Biochemist: What surface of the target does this nanobody cover?

Structural biologist: The target is a bacterial methylmalonyl-CoA epimerase. The binder's CDR1 and CDR2 lie along a loop and the helix beside it, while CDR3 reaches across strands flanked by short helices. Every structure and binding effect here is computed rather than measured, and may be mistaken.

Biochemist: The target sequence is: MDLFKVGELYHVGIAVHDALKVAKLYSDVLGLKIEHDETVPDQGVRAIMLSNDKSNSSAIELLEPVVENSSISKFLEKRGEGMHHICYLVEDINVGIKFLEDKNIEMIDRVPREGLNSTIVAFAHPKSLNGVLIELAQKV

The starting nanobody, numbered sequentially rather than by an antibody scheme, is: QVQLQESGGGLVQAGGSLRLSCAASGNISSNATMGWYRQAPGKEREFVAGIFRDFTNYADSVKGRFTISRDNAKNTVYLQMNSLKPEDTAVYYCAANRSILLPNYWGQGTQVTVSS

Structure prediction before any mutation:
């Protein structure tokens, strides 16, 4: 059995109605800085990444839907604003997918897909993970 | 926009073979994740096989019998189905992954019927 474990916590994704408004709030009250603000219509989202000044710090990823039929839109309809997913870096996403499947974790992505910021990613379904949507990301 | 067109379905006796094809047209990356799903009457659509670059994965029920492959020059993904069983009877759909935040592109489906 291959040994698998996640690396660093890469980011926490938060579904919001207005990413810029929340980014300004978090900047004002938590001192976080906007590292990246990108609207990607073909991906259906505006993503604003926030972090502090510390090296290797995890980021907050604010996700605002820009289309009606995205997973973020559906999350907002059902759950309201809040934490959407947790993302961990991994060294080998294919090993990770196989390991989780062998543990009977339901995978949304049974095969990796291209992610943002030069990553490949795979989501594990929250049903087997106590309600938490977990993303694995491998930098490429 | 991306359009996916499946072909190669049909009627086959148990133990036989079929090769499904999925031709992709439109603006689709050669690195896009592609897959095959199937839906039997009265059941939910289920994963069959997927391919991303050199990585492939299969549903347990088809491992060793089905092989997914990709011809980037033809923008086509194949599903070679060997040792077919009656429980493989379903409409088979080709899918192309978009961002996890958006729905996949789907083909129209092709019927595979395996007689005993």
């Amino acid at each position: 059995m291959d040994l698998f474990k996640v690396g660093e916590l890469y980011h926490v994704g938060i579904a919001v109605h207005d990413a810029l408004k929340v980014a300004k709030l978090y900047s004002d009250v938590l001192g976080l800085k906007i590292e990246h603000d990108e609207t990607v219509p073909d991906q259906g989202v505006r993503a604003i990444m926030l972090s502090n000044d510390k090296s290797n710090s995890s980021a907050i990823e604010l996700l605002e839907p820009v289309v009606e039929n995205s997973s973020i839109s559906k999350f907002l309809e059902k759950r309201g604003e809040g934490m959407h997913h947790i993302c961990y870096l991994v060294e080998d996403i294919n090993v990770g997918i196989k390991f989780l499947e062998d543990k009977n974790i339901e995978m949304i992505d049974r095969v990796p897909r291209e992610g943002l910021n030069s990553t490949i990613v795979a989501f594990a379904h929250p049903k087997s993970l106590n309600g938490v949507l977990i993303e694995l990301a491998q930098k490429v | 926009q991306v359009q996916l067109q499946e072909s190669g379905g049909g009627l086959v006796q148990a133990g036989g073979s079929l090769r499904l094809s999925c031709a992709a047209s439109g603006n689709i990356s050669s690195n896009a994740t592609m897959g095959w799903y199937r839906q039997a009457p009265g059941k939910e659509r289920e994963f069959v096989a997927g391919i991303f670059r050199d990585f492939t994965n299969y549903a347990d029920s088809v491992k060793g019998r089905f092989t997914i492959s990709r011809d980037n020059a033809k923008n086509t993904v194949y599903l070679q189905m060997n040792s077919l069983k009656p429980e493989d009877t379903a409409v088979y759909y080709c899918a192309a992954n978009r961002s996890i935040l958006l729905p996949n592109y789907w083909g129209q489906g092709t019927q595979v019927t395996v007689s005993s």

Were the binder to carry L101P, how would it fare against the starting design?

Structural biologist: Likely worse. Leu101 in CDR3 packs against the target's Val45 and Ile72 and forms a backbone-to-backbone hydrogen bond with Ser71. Proline keeps a bond to Ser71 but loses both hydrophobic contacts, probably because its ring cannot reach them.

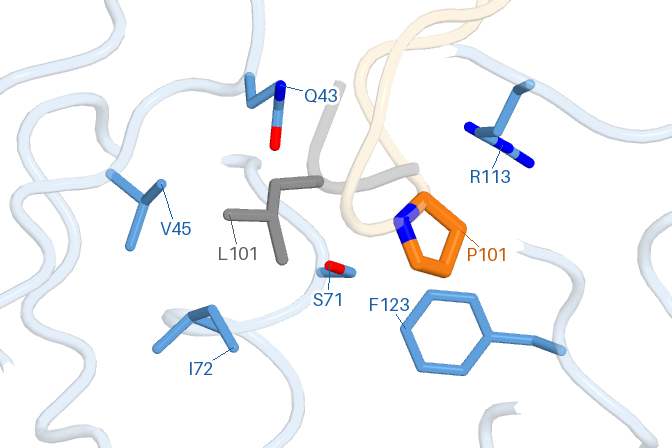
L101P near the target's Val45, Ser71 and Ile72, with the old side chain gray, the new one orange and target residues blue. Only one of the repeated predictions is pictured each time, with dashes for its possible hydrogen bonds; the discussion ignores those that don't recur across predictions.

Biochemist: Would N57H be a gain or a loss?

Structural biologist: A large predicted loss. Asn57 in CDR2 hydrogen-bonds to the target's Glu101 and the backbone of Arg110. With histidine, no reliable binding arrangement emerges. The bulkier ring may be unable to satisfy both partners.

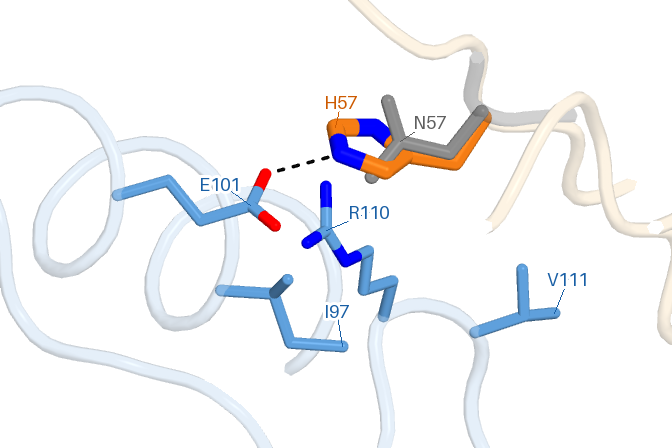
N57H beside the target's Glu101 and Arg110.

Biochemist: Quick check on F52G: gain, loss, or wash?

Structural biologist: Loss, and a heavy one in the predictions. Phe52 in CDR2 rests on the target's Pro112 and Ile120. With glycine the complex cannot be placed with confidence, plausibly because that hydrophobic patch loses its cover.

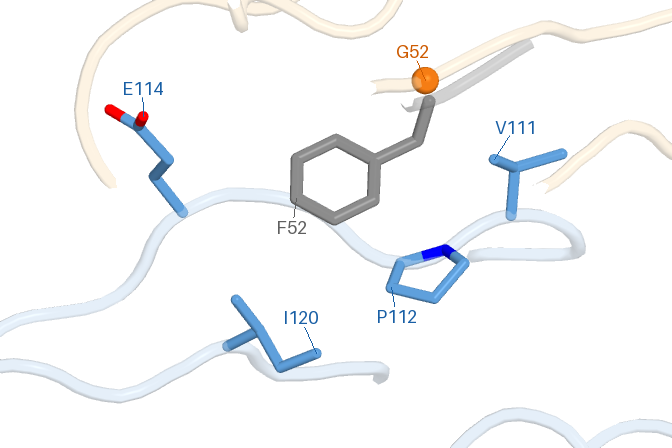
F52G laid onto the earlier pose, by the target's Pro112 and Ile120.

Biochemist: If we swap in I100L, does the binder hold on any differently?

Structural biologist: Not really; the predicted hold is about the same. Ile100 in CDR3 contacts the target's Ile108, Arg113 and Phe123. Leucine keeps only Phe123 but adds a backbone hydrogen bond to Ser71, perhaps an even trade.

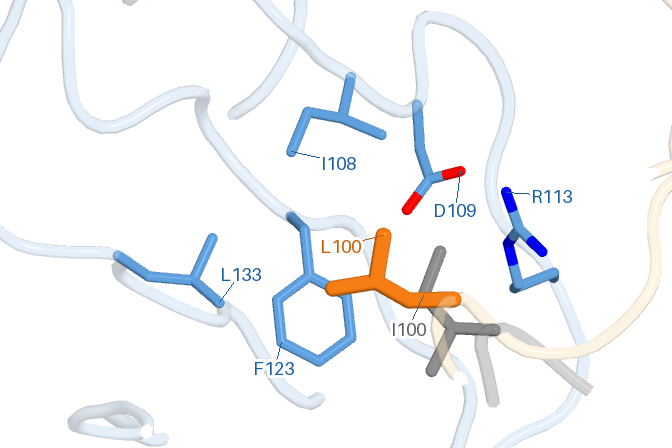
I100L with the target's Ile108, Arg113 and Phe123.

Biochemist: Is the I100P variant a poorer binder than the starting design?

Structural biologist: No, it is predicted to bind better, and becomes the best design so far. Proline trades the target's Ile108 and Arg113 for Val121 and keeps Phe123. The binder's Asn104 now hydrogen-bonds to Arg113, while its Arg98 stops doing so. The ring may hold CDR3 in a shape that suits these strands.

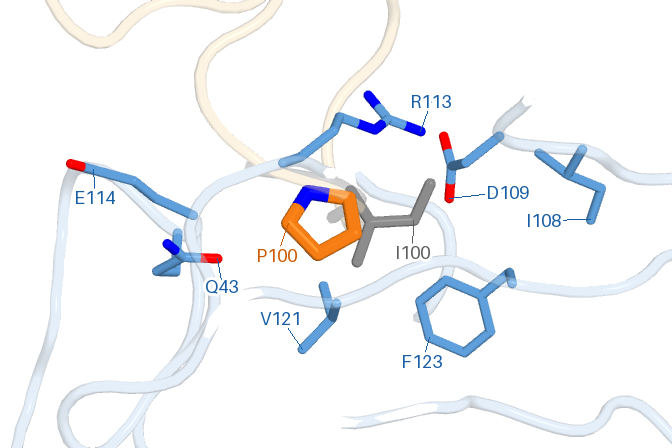
I100P among the target's Arg113, Val121 and Phe123.

Biochemist: With Pro100 in place, how would F55A fare?

Structural biologist: Likely on par, so it is not kept. Phe55 in CDR2 lies against the target's Asn94 and Pro112, whereas alanine only grazes Asn94 and Val111. The binder's Thr33 and Phe47 also lose Val111, though its Lys63 moves away from the target's like-charged Lys98. The ring appears dispensable.

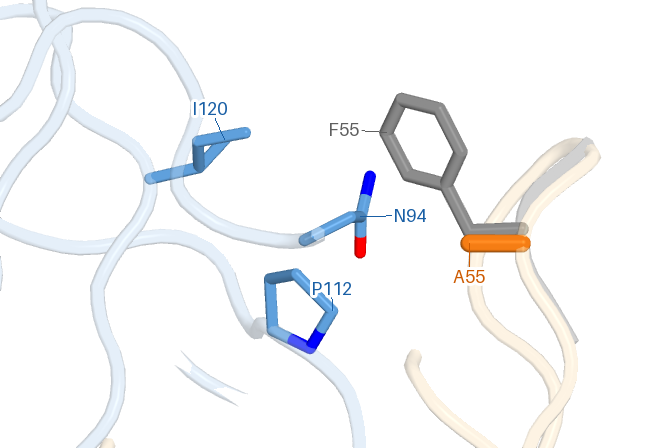
F55A near the target's Asn94 and Pro112.

Biochemist: Would L102Y be a gain or a loss?

Structural biologist: A loss, as modelled. Leu102 in CDR3 nestles against the target's Gln43, Gly44 and Ser70. Tyrosine keeps Ser70 but leaves the other two for Val67, and the binder's Asn104 loses its bond to Arg113. The ring may be too large for leucine's niche.

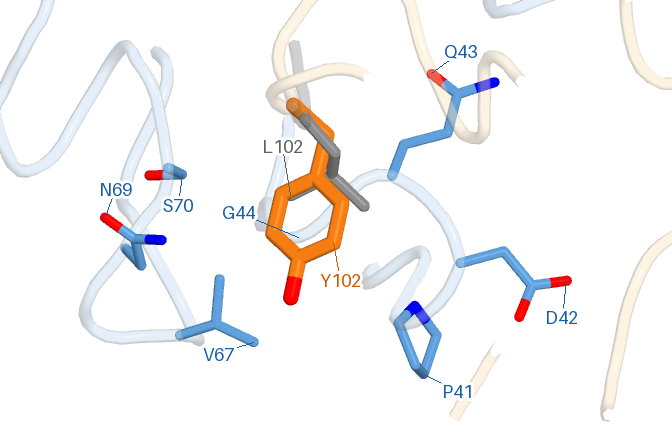
L102Y with the target's Gln43, Gly44, Val67 and Ser70.

Biochemist: And L101Y: gain, loss, or wash?

Structural biologist: A predicted gain. In the Pro100 design, Leu101 packs only against the target's Val45. Tyrosine adds Leu63, Ile72 and Phe123 and preserves the backbone bond with Ser71, while the binder's Ser99 gains a bond to the Gln43 backbone. The ring seems to fill a hydrophobic pocket that leucine only partly occupies. I100P+L101Y is now the best design so far.

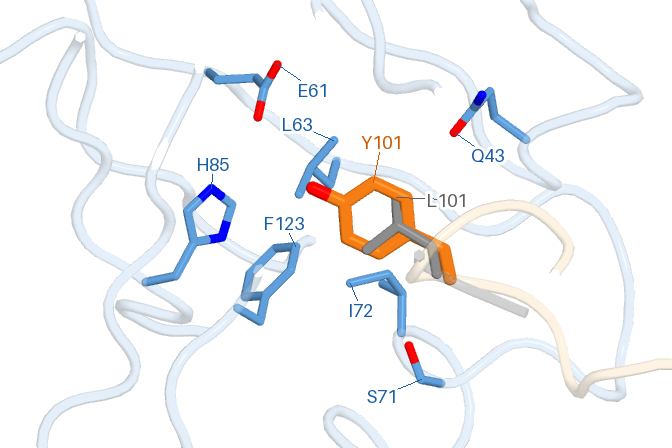
L101Y among the target's Leu63, Ser71, Ile72 and Phe123.

Biochemist: If we add N97Q to that, does the binder hold on any differently?

Structural biologist: No real change is expected. Asn97 in CDR3 just brushes the target's Arg113. The longer glutamine brushes Asp109 too, but engages neither firmly.

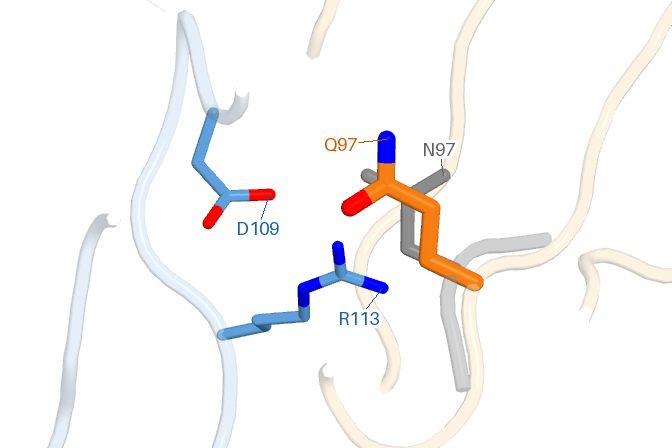
N97Q near the target's Asp109 and Arg113.

Biochemist: Is the F52L variant a poorer binder than the best design so far?

Structural biologist: Yes, it is predicted to be poorer. Phe52 by now covers the target's Val111, Pro112, Arg113 and Ile120, and leucine keeps only Pro112 and Ile120. Together with the glycine result, this suggests the patch needs a broad hydrophobic face.

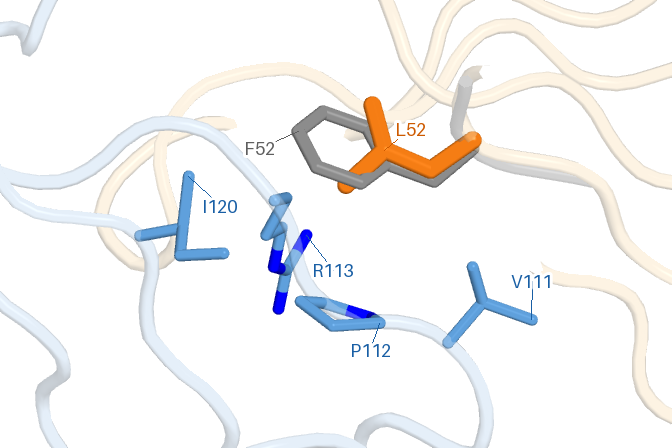
F52L against the target's Val111, Pro112, Arg113 and Ile120.

Biochemist: Were the binder to carry F55Y, how would it fare?

Structural biologist: Likely about the same. Tyrosine keeps the target's Asn94 and Pro112, and exchanges Lys98 and Val111 for Ile120. Its hydroxyl finds no hydrogen bond on the target. As with alanine, the position looks tolerant.

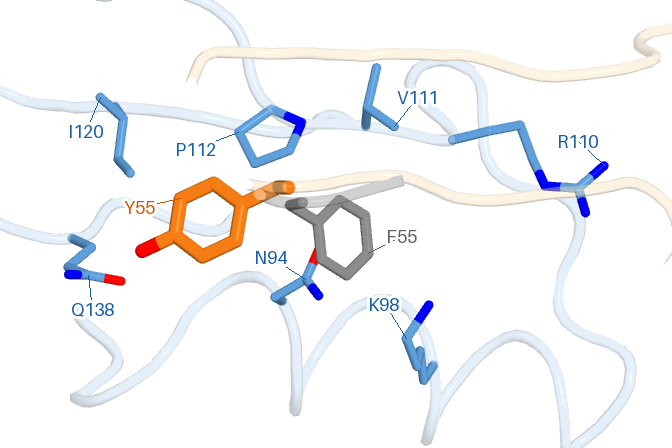
F55Y with the target's Asn94, Lys98, Val111, Pro112 and Ile120.

Biochemist: Would P103R be a gain or a loss?

Structural biologist: The predictions say a loss. Pro103 in CDR3 sits against the target's Asn69, while arginine lies against the similarly positive Lys74. Despite new contacts elsewhere, the binder's Ser99 loses a bond to Gln43 and its Leu102 leaves Ser70. Charge repulsion and a looser loop could both contribute.

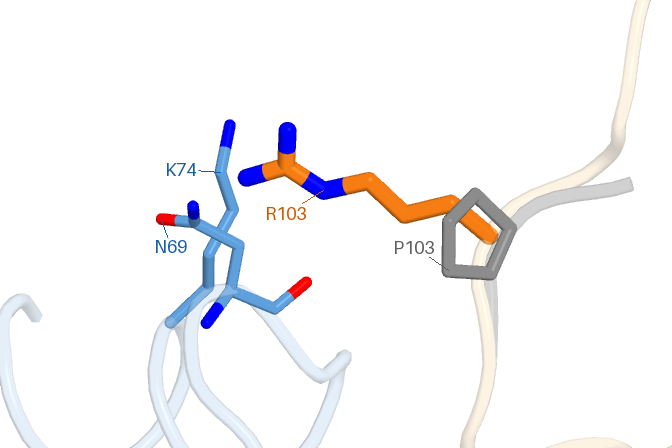
P103R beside the target's Asn69 and Lys74.

Biochemist: What about L102D: gain, loss, or wash?

Structural biologist: A large computed loss. Aspartate retains the target's Gln43 but loses Gly44 and Ser70, and the binder's Ser99 again drops a bond to Gln43. New bonds from its Asn27 and Arg98 to the target's Asp42 do not compensate. Given the tyrosine result too, this niche seems to prefer a medium-sized, nonpolar side chain.

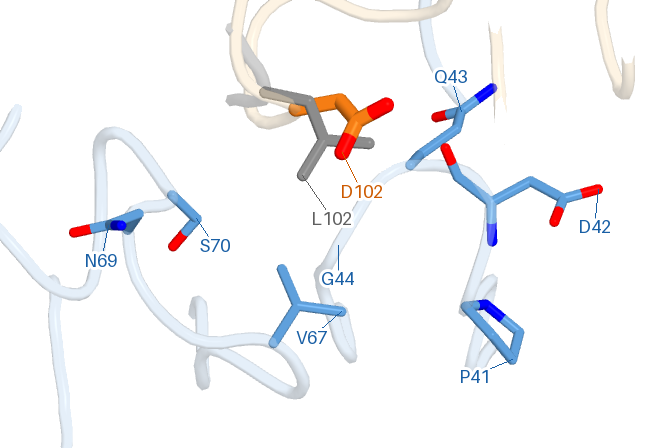
L102D with the target's Asp42, Gln43, Gly44 and Ser70.

Biochemist: If we swap in N104D, does the hold change?

Structural biologist: Not appreciably, as modelled. Asn104 in CDR3 now only skims the target's Arg113, and aspartate forms a salt bridge with it. The pairing may merely repay the cost of taking water away from both charges.

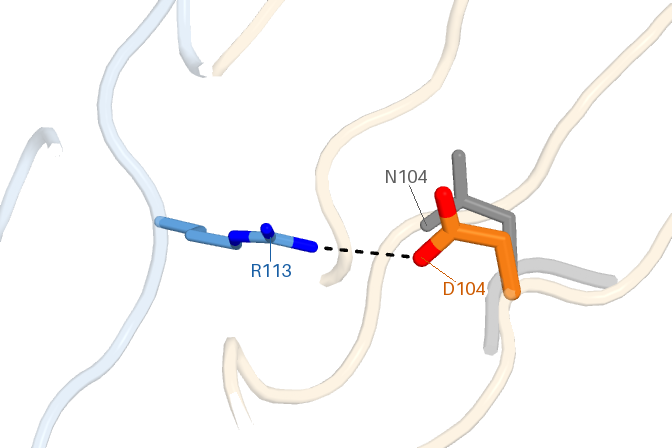
N104D beside the target's Arg113.

Biochemist: Is the N97F variant a poorer binder?

Structural biologist: No, it is predicted to be equivalent. Phenylalanine packs against the target's Arg113, which asparagine scarcely reaches, while the binder's Phe52 loses Val111. Extra contact with this arginine again seems to buy little.

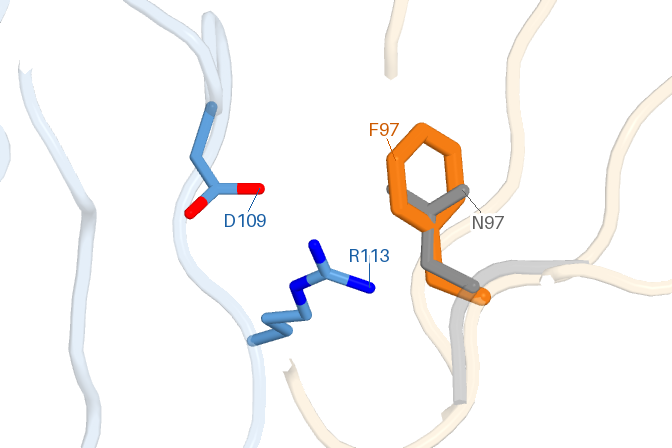
N97F near the target's Asp109 and Arg113.

Biochemist: How would A59L fare against the best design so far?

Structural biologist: Likely on par. At this CDR2 position, both alanine and leucine only graze the target's Arg110. The contact with Val111 passes from the binder's Phe52 to its framework residue Phe47, with no evident benefit.

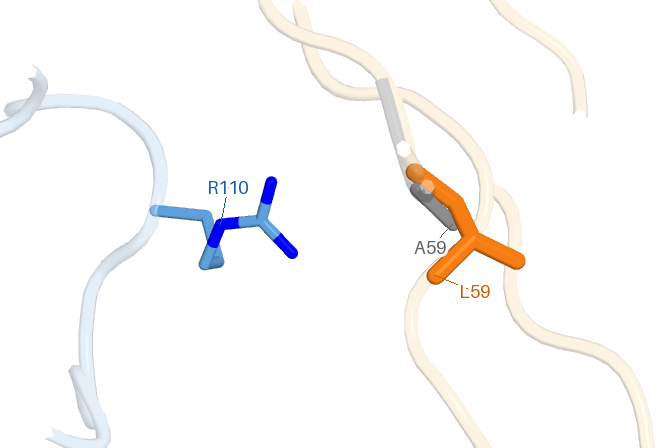
A59L near the target's Arg110.

Biochemist: Would N31Q be a gain or a loss?

Structural biologist: Neither, by the predictions. Asn31 in CDR1 makes only glancing contact with the target's Glu114, and glutamine has no consistent partner. There is apparently little here to lose.

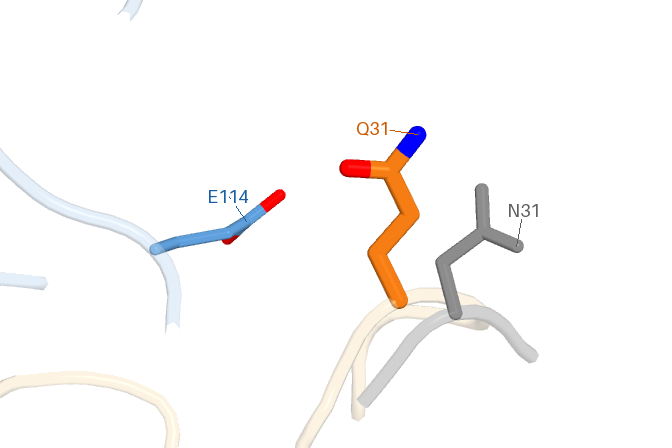
N31Q near the target's Glu114.

Biochemist: Quick check on T33D: gain, loss, or wash?

Structural biologist: A severe predicted loss. Thr33 in CDR1 packs against the target's Val111 and hydrogen-bonds to the Pro112 backbone. With aspartate, no trustworthy complex is found. It lacks threonine's methyl and hydroxyl, and would probably press a charge against a nonpolar surface.

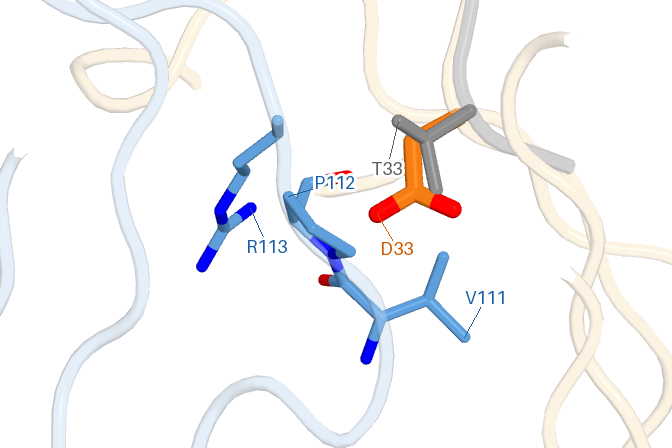
T33D laid onto the earlier pose, by the target's Val111, Pro112 and Arg113.

Biochemist: Which design comes out best overall?

Structural biologist: I100P+L101Y, which has a confidently modelled interface and is predicted to bind far better than the start. Its sequence is: QVQLQESGGGLVQAGGSLRLSCAASGNISSNATMGWYRQAPGKEREFVAGIFRDFTNYADSVKGRFTISRDNAKNTVYLQMNSLKPEDTAVYYCAANRSPYLPNYWGQGTQVTVSS

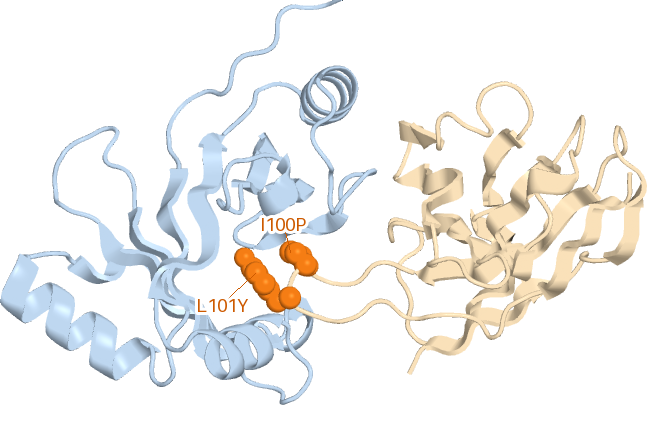
The final complex, with the target pale blue, the binder pale orange and the side chains changed from the start as orange spheres.

Biochemist: So what does this target want from a binder?

Structural biologist: The predictions favor two anchoring regions. In CDR3, they favor proline at 100 over the target's Val121 and Phe123, and a large aromatic, tyrosine, at 101 in the pocket of Val45, Leu63, Ile72 and Phe123. Leucine at 102 and proline at 103 are worth keeping beside them.

Along the target's Arg110 to Pro112 loop, they favor a small hydrogen-bonding threonine at binder position 33, a broad phenylalanine at 52, and asparagine at 57 bridging the target's Arg110 backbone and Glu101. Binder positions 31, 55, 59, 97 and 104 tolerate the edits tried but gain nothing.

They argue against aspartate at 33 or 102, a smaller side chain at 52, histidine at 57, proline at 101, tyrosine at 102, and arginine at 103 next to the target's Lys74.